# Nanobody mutations at the interface with a carboxypeptidase regulatory-like domain protein

The target is a carboxypeptidase regulatory-like domain protein.

Target sequence: MAKTWLFAALLAFAFVGGCLNQEVSSEKGFLEGKVTIGPICPVERPDVPCPVPPEAYEARKVLVYAADKTNLVAEVHIDNSTGMYQTQLSPGVYVVDVTHSGVGGARSLPAQVTVESNKTVILDIDVDTGIR

Starting nanobody binder, numbered sequentially along the chain: QVQLVESGGGLVQAGGSLRLSCAASRSISSINTVGWYRQAPGKQRELVADISMLDRADYADSVKGRFTIARDNAKNTAYLQMNSLKPEDTAVYYCNAYDTNSKDPDLWGQGTQVTVSS

Co-folded model of the target and the binder:
Amino acid sequence: MAKTWLFAALLAFAFVGGCLNQEVSSEKGFLEGKVTIGPICPVERPDVPCPVPPEAYEARKVLVYAADKTNLVAEVHIDNSTGMYQTQLSPGVYVVDVTHSGVGGARSLPAQVTVESNKTVILDIDVDTGIR
Amino acid sequence: QVQLVESGGGLVQAGGSLRLSCAASRSISSINTVGWYRQAPGKQRELVADISMLDRADYADSVKGRFTIARDNAKNTAYLQMNSLKPEDTAVYYCNAYDTNSKDPDLWGQGTQVTVSS
């Protein structure tokens, strides 16, 4: 009876060499950030609100490509009330972009990020609509 | 950080072609965007074409179907193939790179003159 436990423990240790929870030896990390979109109105006034409409967020997704730059591994929805996005990713190098619409762009994208196990990469994205 | 050198400009007759090159001092595979702007005398500088790290190309409407942008990461060079040139394409063409890994991310070459005669 004790020997069978040792056998099971040895199998567990064999996988702990890479990590105890080994499909998690590449334990997930996180990519998150805030998408800001603007200007929305040609003229901004302090007493006339010009909020980002939910449709502006819904028109866009955060795109995550593998290091080969061709394999799309995630399409991440943007919360249409907060502009926040979040996803889990295996550790590795990725290229992050935002979907291209006919209006505006993000000059900082595409961008390379490195995701590490149990860590969060913050990548904020500013979409310039070009409205002036 | 990154230095950009344009070449391939010159004088050409309308309907002709030119190929501009932008050689970078380091790898362009991780630069966010490389492209060309142009400025004619008395006009504002305008985007002509750019190509992203993901090989997505964008063009000004005035050049779509006539100009093609490409990058060659092995040579650290971006190219602008300009076909069916018109006198209206006459300008100084500037290579631009946007590189968020640089202190000054918005980098410019010195420019190359393109003159299209009728």
């Amino acid at each position: 009876m004790a020997k069978t436990w040792l056998f099971a423990a040895l199998l567990a240790f064999a996988f702990v060499g890479g990590c105890l929870n080994q499909e998690v030896s590449s334990e997930k990390g996180f990519l998150e950030g805030k998408v800001t979109i603007g200007p929305i109105c040609p003229v901004e006034r302090p007493d006339v609100p010009c909020p980002v409409p939910p449709e502006a967020y819904e028109a866009r997704k955060v795109l995550v490509y593998a290091a080969d730059k061709t394999n799309l591994v995630a399409e991440v929805h943007i919360d249409n009330s907060t502009g926040m996005y979040q996803t889990q990713l295996s550790p590795g190098v990725y290229v992050v972009d935002v979907t291209h619409s006919g209006v505006g762009g993000a000059r900082s994208l595409p961008a390379q990020v490195t995701v590490e196990s149990n860590k969060t990469v913050i990548l904020d994205i500013d979409v310039d609509t070009g409205i002036r | 950080q990154v230095q950009l050198v344009e070449s391939g400009g010159g004088l050409v007759q309308a309907g002709g072609s030119l190929r501009l090159s932008c050689a970078a001092s380091r790898s362009i595979s991780s630069i966010n965007t490389v492209g060309w702007y142009r400025q004619a005398p008395g006009k504002q500088r305008e985007l002509v074409a750019d190509i992203s790290m993901l090989d997505r190309a964008d063009y000004a409407d005035s050049v779509k179907g006539r100009f093609t942008i490409a990058r060659d990461n092995a040579k650290n060079t971006a190219y602008l193939q300009m076909n069916s040139l018109k006198p209206e394409d006459t300008a100084v063409y500037y290579c631009n790179a946007y590189d968020t890994n640089s202190k000054d991310p918005d980098l410019w070459g010195q420019g190359t003159q393109v003159t299209v005669s009728s």

All structures are predicted, and every binding outcome is computed from them rather than measured.

## Around target residues K69 and P110

Trial 1 changes the binder's S to E at position 29, in CDR1, and binding is predicted to improve. S29 makes a backbone hydrogen bond to the target's K69, whereas E29 only grazes that lysine, so direct contacts do not explain the gain. Longer-range attraction between the acidic side chain and the positive lysine may contribute. The variant becomes the parent sequence.

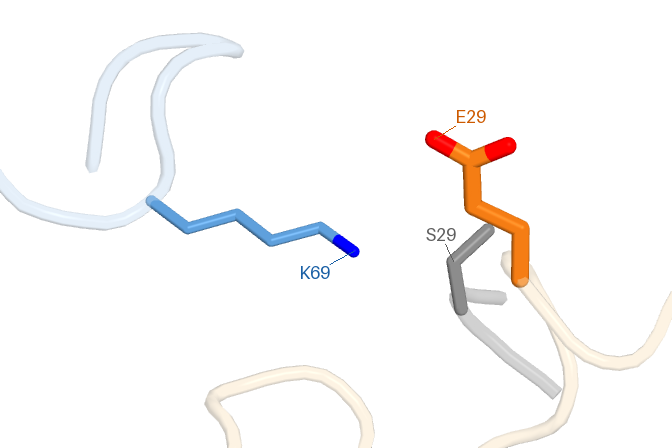
S to E at binder position 29, with the old side chain in gray, the new one in orange and target residue K69 in blue. Dashes in these pictures mark polar contacts in a single prediction; the text goes by what most predictions agree on, which may be fewer bonds.

Trial 2 combines L to K at position 54 in CDR2 with Y to L at position 98 in CDR3, and predicted binding deteriorates. L54 nestles against target residues Y65, K69, V95, D97 and P110. K54 keeps Y65, V95 and P110 and hydrogen-bonds to the K69 backbone, but loses D97. Binder Y98 rests against the target's R107 and S108, while L98 reaches only R107. Binder M53 gains contact with K69.

A charge on a partly hydrophobic patch and the loss of an aromatic ring are both plausible costs, which this trial cannot separate. Neither mutation is kept.

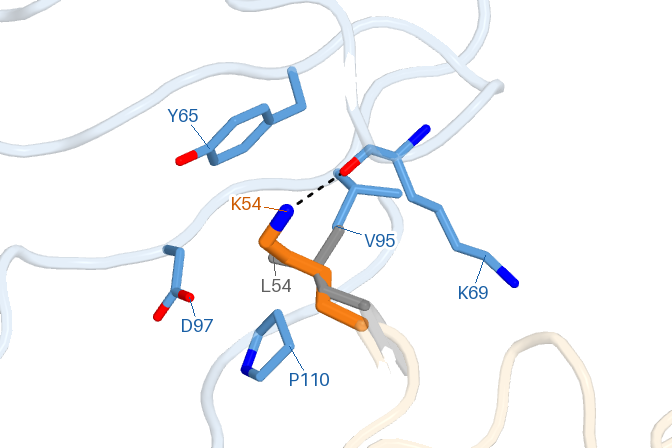
L to K at binder position 54, with target residues Y65, K69, V95, D97 and P110.

In trial 3, with N to L at position 32 in CDR1, predicted binding weakens sharply. N32 hydrogen-bonds to the backbone of target residues S108 and P110, and the leucine variant cannot be placed reliably on the target. Leucine is close to asparagine in size but has no polar side-chain atoms, which suggests that these hydrogen bonds help anchor the binder. N32 stays.

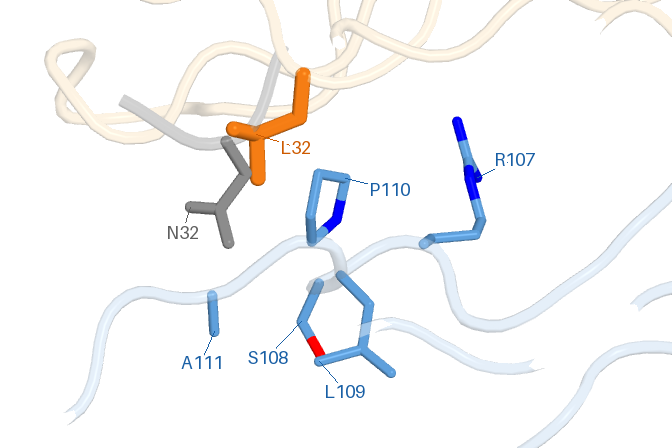
N to L at binder position 32, with target residues R107, S108, L109, P110 and A111.

Trial 4 alters the binder by E to D at position 29, leaving its modelled grip about as it was. Both side chains are acidic, and both make only marginal contact with the target's K69. This fits a role for charge that depends little on side-chain length. The parent sequence retains E29.

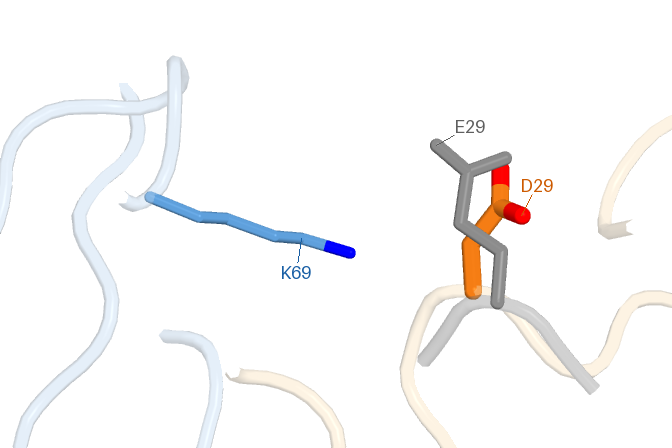
E to D at binder position 29, with target residue K69.

## CDR3 and target residue R107

Trial 5 introduces D to S at position 106 in CDR3, and predicted binding goes down. D106 forms a salt bridge with the target's R107, which the shorter, neutral serine scarcely reaches. Binder Y98 also loses contact with target S108. The charge pair probably helps hold CDR3 against this target loop, and D106 is retained.

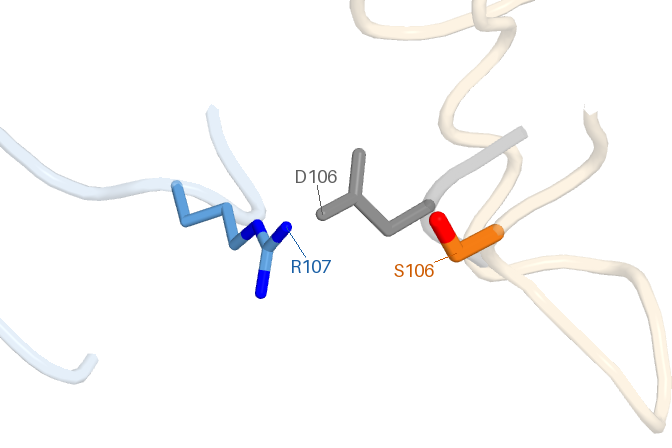
D to S at binder position 106, with target residue R107.

In trial 6, predicted affinity for the variant with Y to Q at position 98 falls steeply. Y98 lies against the target's R107 and S108, but with glutamine no dependable binding arrangement emerges. An aromatic ring offers arginine a broad, flat surface that a flexible amide may be unable to replace. The mutation is discarded.

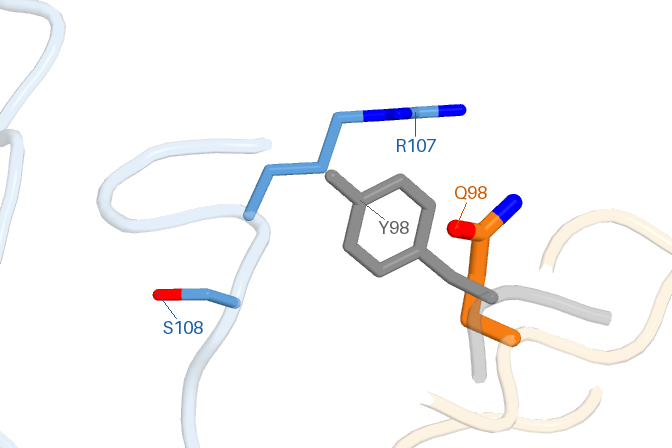
Y to Q at binder position 98, with target residues R107 and S108.

## CDR1 and CDR3 near target residues K69 and S108

Trial 7 concerns S to N at position 30 in CDR1, and binding is predicted to improve. S30 only brushes the target's Q112, whereas N30 forms a hydrogen bond to target K69. The longer side chain carries an amide oxygen suited to accepting a bond from lysine, a likely source of the gain. The parent sequence now carries E29 and N30.

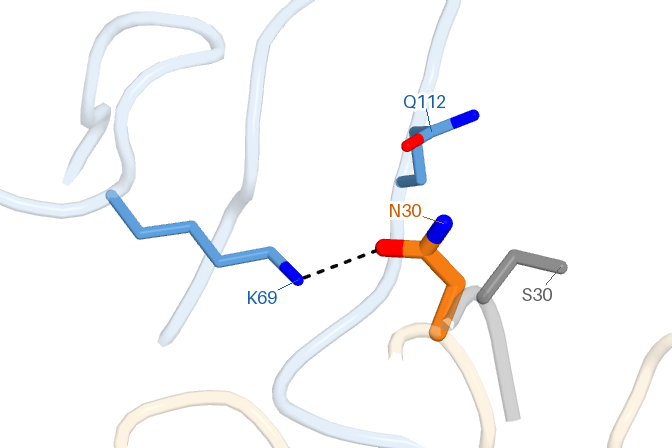
S to N at binder position 30, with target residues K69 and Q112.

Trial 8 pairs E to Q at position 29 with T to Y at position 100 in CDR3, and predicted binding deteriorates markedly. In the current parent model, E29 makes a backbone hydrogen bond to the target's K69, and Q29 preserves it. Binder Y100 contacts target S108, as T100 does. Elsewhere, binder N30 gains a hydrogen bond to target Q112, and Y98 loses S108.

These modest shifts do not account for so large a decline. The lost negative charge, the added bulk or both may be responsible. Neither mutation is carried forward.

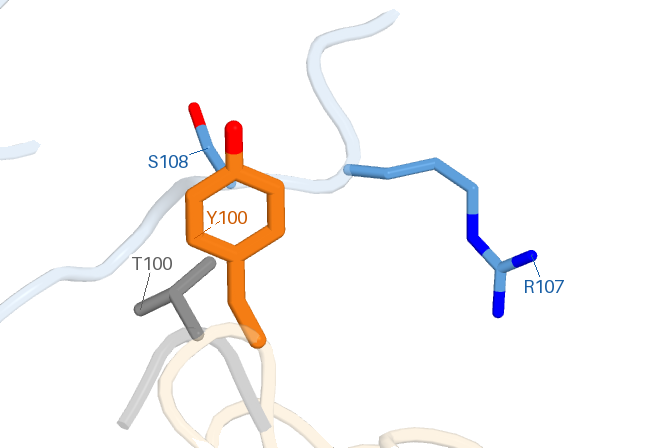
T to Y at binder position 100, with target residues R107 and S108.

## CDR2 and the target loop from R107 to P110

In trial 9, with L to F at position 54, predicted binding weakens greatly. L54 fits among the target's Y65, K69, V95, D97 and P110, but the phenylalanine variant has no well-defined position on the target. Both residues are hydrophobic, so the site probably selects for shape as well and accommodates a larger, rigid ring poorly. L54 stays.

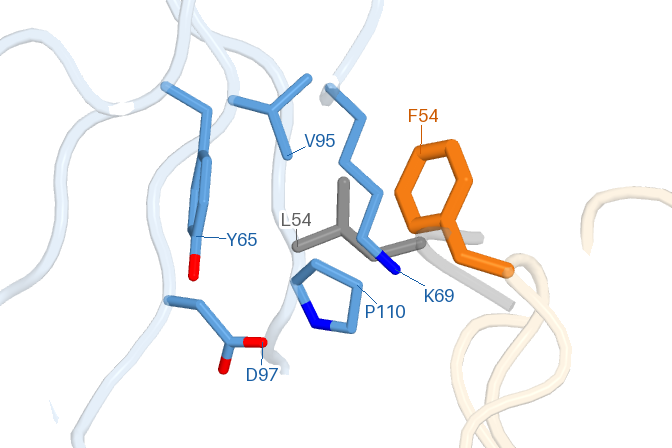
L to F at binder position 54, with target residues Y65, K69, V95, D97 and P110.

Trial 10 alters CDR2 by S to N at position 52 and R to Q at position 56, and the modelled grip loosens considerably. In the parent sequence, S52 sits against the target's P110, and R56 both leans on and hydrogen-bonds to the target's H100. The double mutant yields no trustworthy complex.

Asparagine may crowd the proline, and glutamine lacks the reach and charge of arginine, which pairs with target D97 in the starting model. Neither mutation can be singled out, and both are dropped.

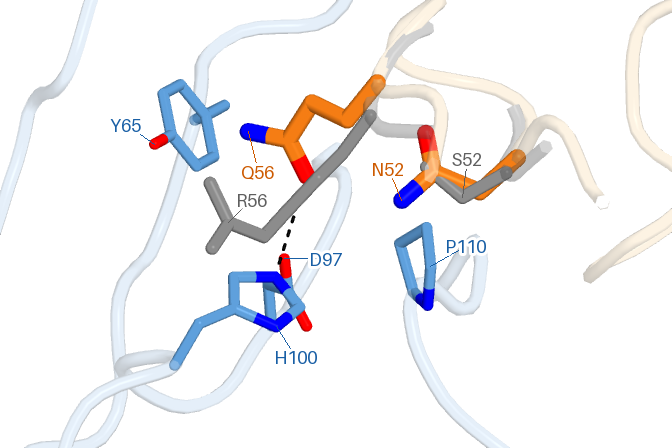
R to Q at binder position 56 and S to N at position 52, with target residues Y65, D97, H100 and P110.

Trial 11 introduces T to V at position 100, and predicted binding goes down. Binder T100 rests against the target's S108, while V100 makes only glancing contact. Valine has nearly the same shape but replaces the hydroxyl with a methyl group. A small polar residue may therefore suit this spot better, although no hydrogen bond from T100 is evident. Threonine is retained.

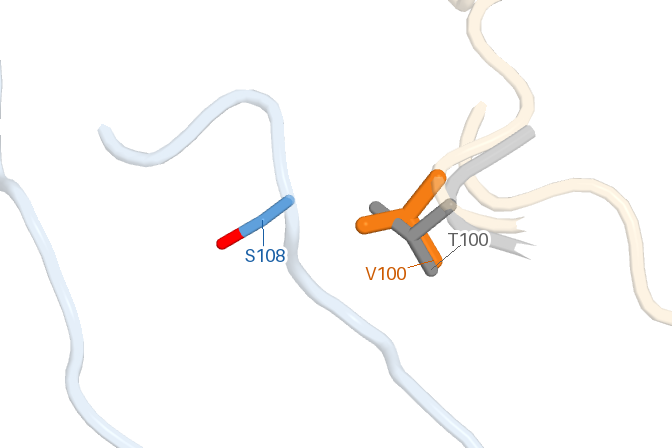
T to V at binder position 100, with target residue S108.

In trial 12, predicted affinity for the variant with L to G at position 54 drops substantially. Of the target patch that leucine covers, glycine keeps only a faint contact with P110. Binder E29 also loses its backbone hydrogen bond to target K69, and M53 loses target V95. A new hydrogen bond from binder T33 to the target's R107 backbone does not compensate. Removing the side chain probably leaves a gap and unsettles neighbouring contacts, and the parent sequence stands.

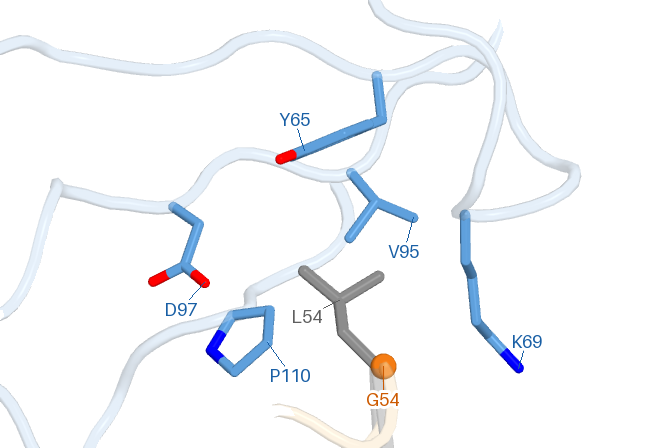
L to G at binder position 54, with target residues Y65, K69, V95, D97 and P110.

Trial 13 concerns Y to D at position 98, and predicted binding suffers severely. The tyrosine's contacts with target R107 and S108 are removed, and the variant cannot be positioned with any certainty. Aspartate could in principle pair with arginine, but together with the glutamine result this suggests that the position needs a larger packing surface. Y98 stays.

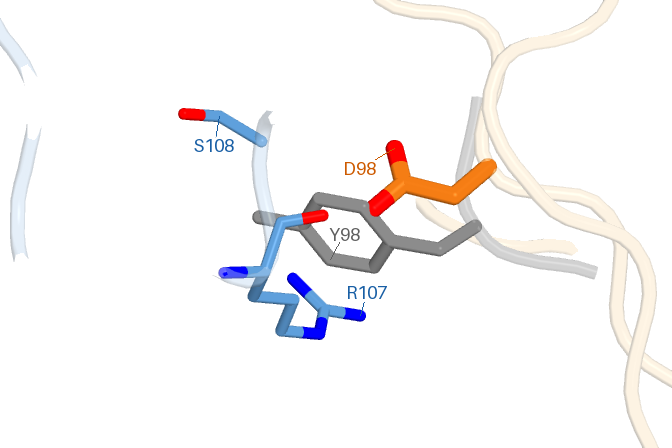
Y to D at binder position 98, with target residues R107 and S108.

Trial 14 combines T to S at position 33 in CDR1 with S to R at position 102 in CDR3, and predicted binding improves. T33 just skims the target's L109, and S33 has no consistent target contact. Binder position 102 has none as either serine or arginine.

The differences appear elsewhere: binder N30 settles against target Q112, framework residue Y37 gains a hydrogen bond to target R107, and Y98 loses S108. The benefit may be indirect, through a shift in how the loops sit, and cannot be assigned to either mutation. Both enter the parent sequence.

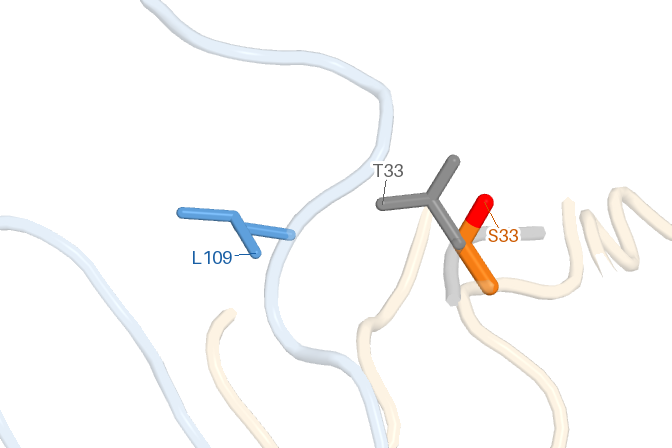
T to S at binder position 33, with target residue L109.

In trial 15, with L to V at position 54 and Y to L at position 98, predicted binding weakens sharply. V54 keeps target K69 and P110 but no longer reaches Y65, V95 or D97. L98 touches target R107, as Y98 does. The binder's N30 loses Q112, and its Y37 loses the hydrogen bond to R107. New contacts from binder L47 to target V103, and from binder D58 to target G102 and V103, suggest a shifted binding position.

Valine may be too short to fill the patch, but the change at position 98 could also contribute. Neither is kept.

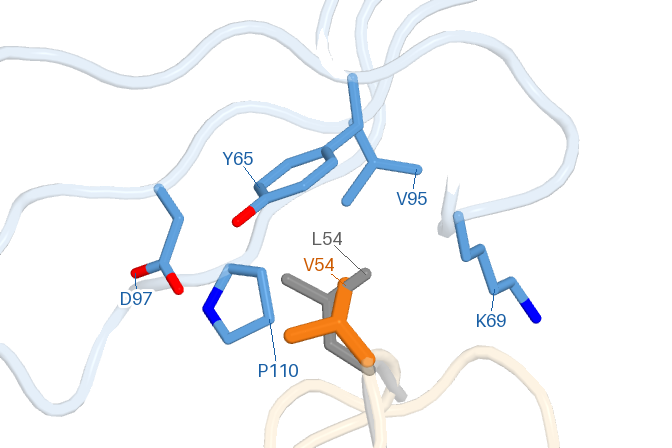
L to V at binder position 54, with target residues Y65, K69, V95, D97 and P110.

## The complete interface

The best design comes from trial 14 and carries S to E at position 29, S to N at position 30, T to S at position 33 and S to R at position 102.

Final sequence: QVQLVESGGGLVQAGGSLRLSCAASRSIENINSVGWYRQAPGKQRELVADISMLDRADYADSVKGRFTIARDNAKNTAYLQMNSLKPEDTAVYYCNAYDTNRKDPDLWGQGTQVTVSS

It is predicted to bind far better than the starting nanobody, with moderate confidence in the modelled interface. In this model, binder E29 forms both a salt bridge and a backbone hydrogen bond with the target's K69. Binder R71 also lies near that lysine, a potentially unfavorable pairing of like charges that no trial tests.

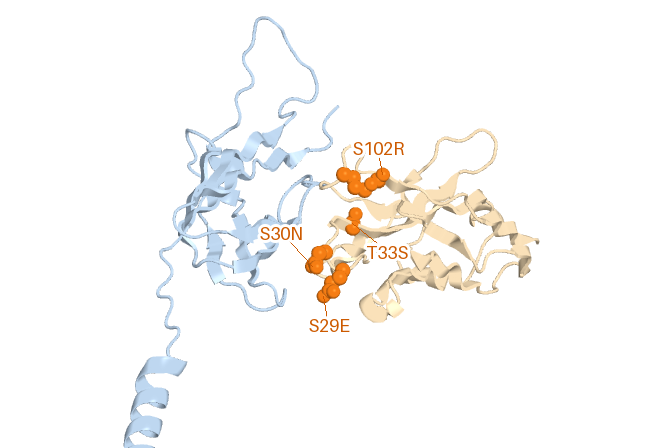
The whole final complex, with the target in pale blue, the binder in pale orange and the side chains that differ from the start as orange spheres.

## What the target wants from a binder

On the target patch formed by Y65, K69, V95, D97 and P110, the predictions favor leucine at binder position 54. Phenylalanine and glycine each fare much worse, and lysine and valine lose ground in double mutants. Nearby, the final model uses M53 for hydrophobic contact, S52 against P110, and R56 to engage target D97 and H100.

Around the target's K69, the predictions favor an acidic residue at binder position 29, with E and D about equal, and the hydrogen-bonding N at position 30. The backbone of target S108 and P110 appears to need a polar partner, supplied by binder N32.

At the target's R107, they favor the aromatic Y98 and the acidic D106, supported by hydrogen bonds from binder Y37 and N96. The small, polar T100 suits target S108, while binder S33 and R102 are supported only as a pair.

The predictions argue against substantially resizing L54, making position 32 or 100 purely hydrophobic, replacing Y98 with a smaller polar residue, neutralizing D106, or exchanging S52 and R56 together for amides.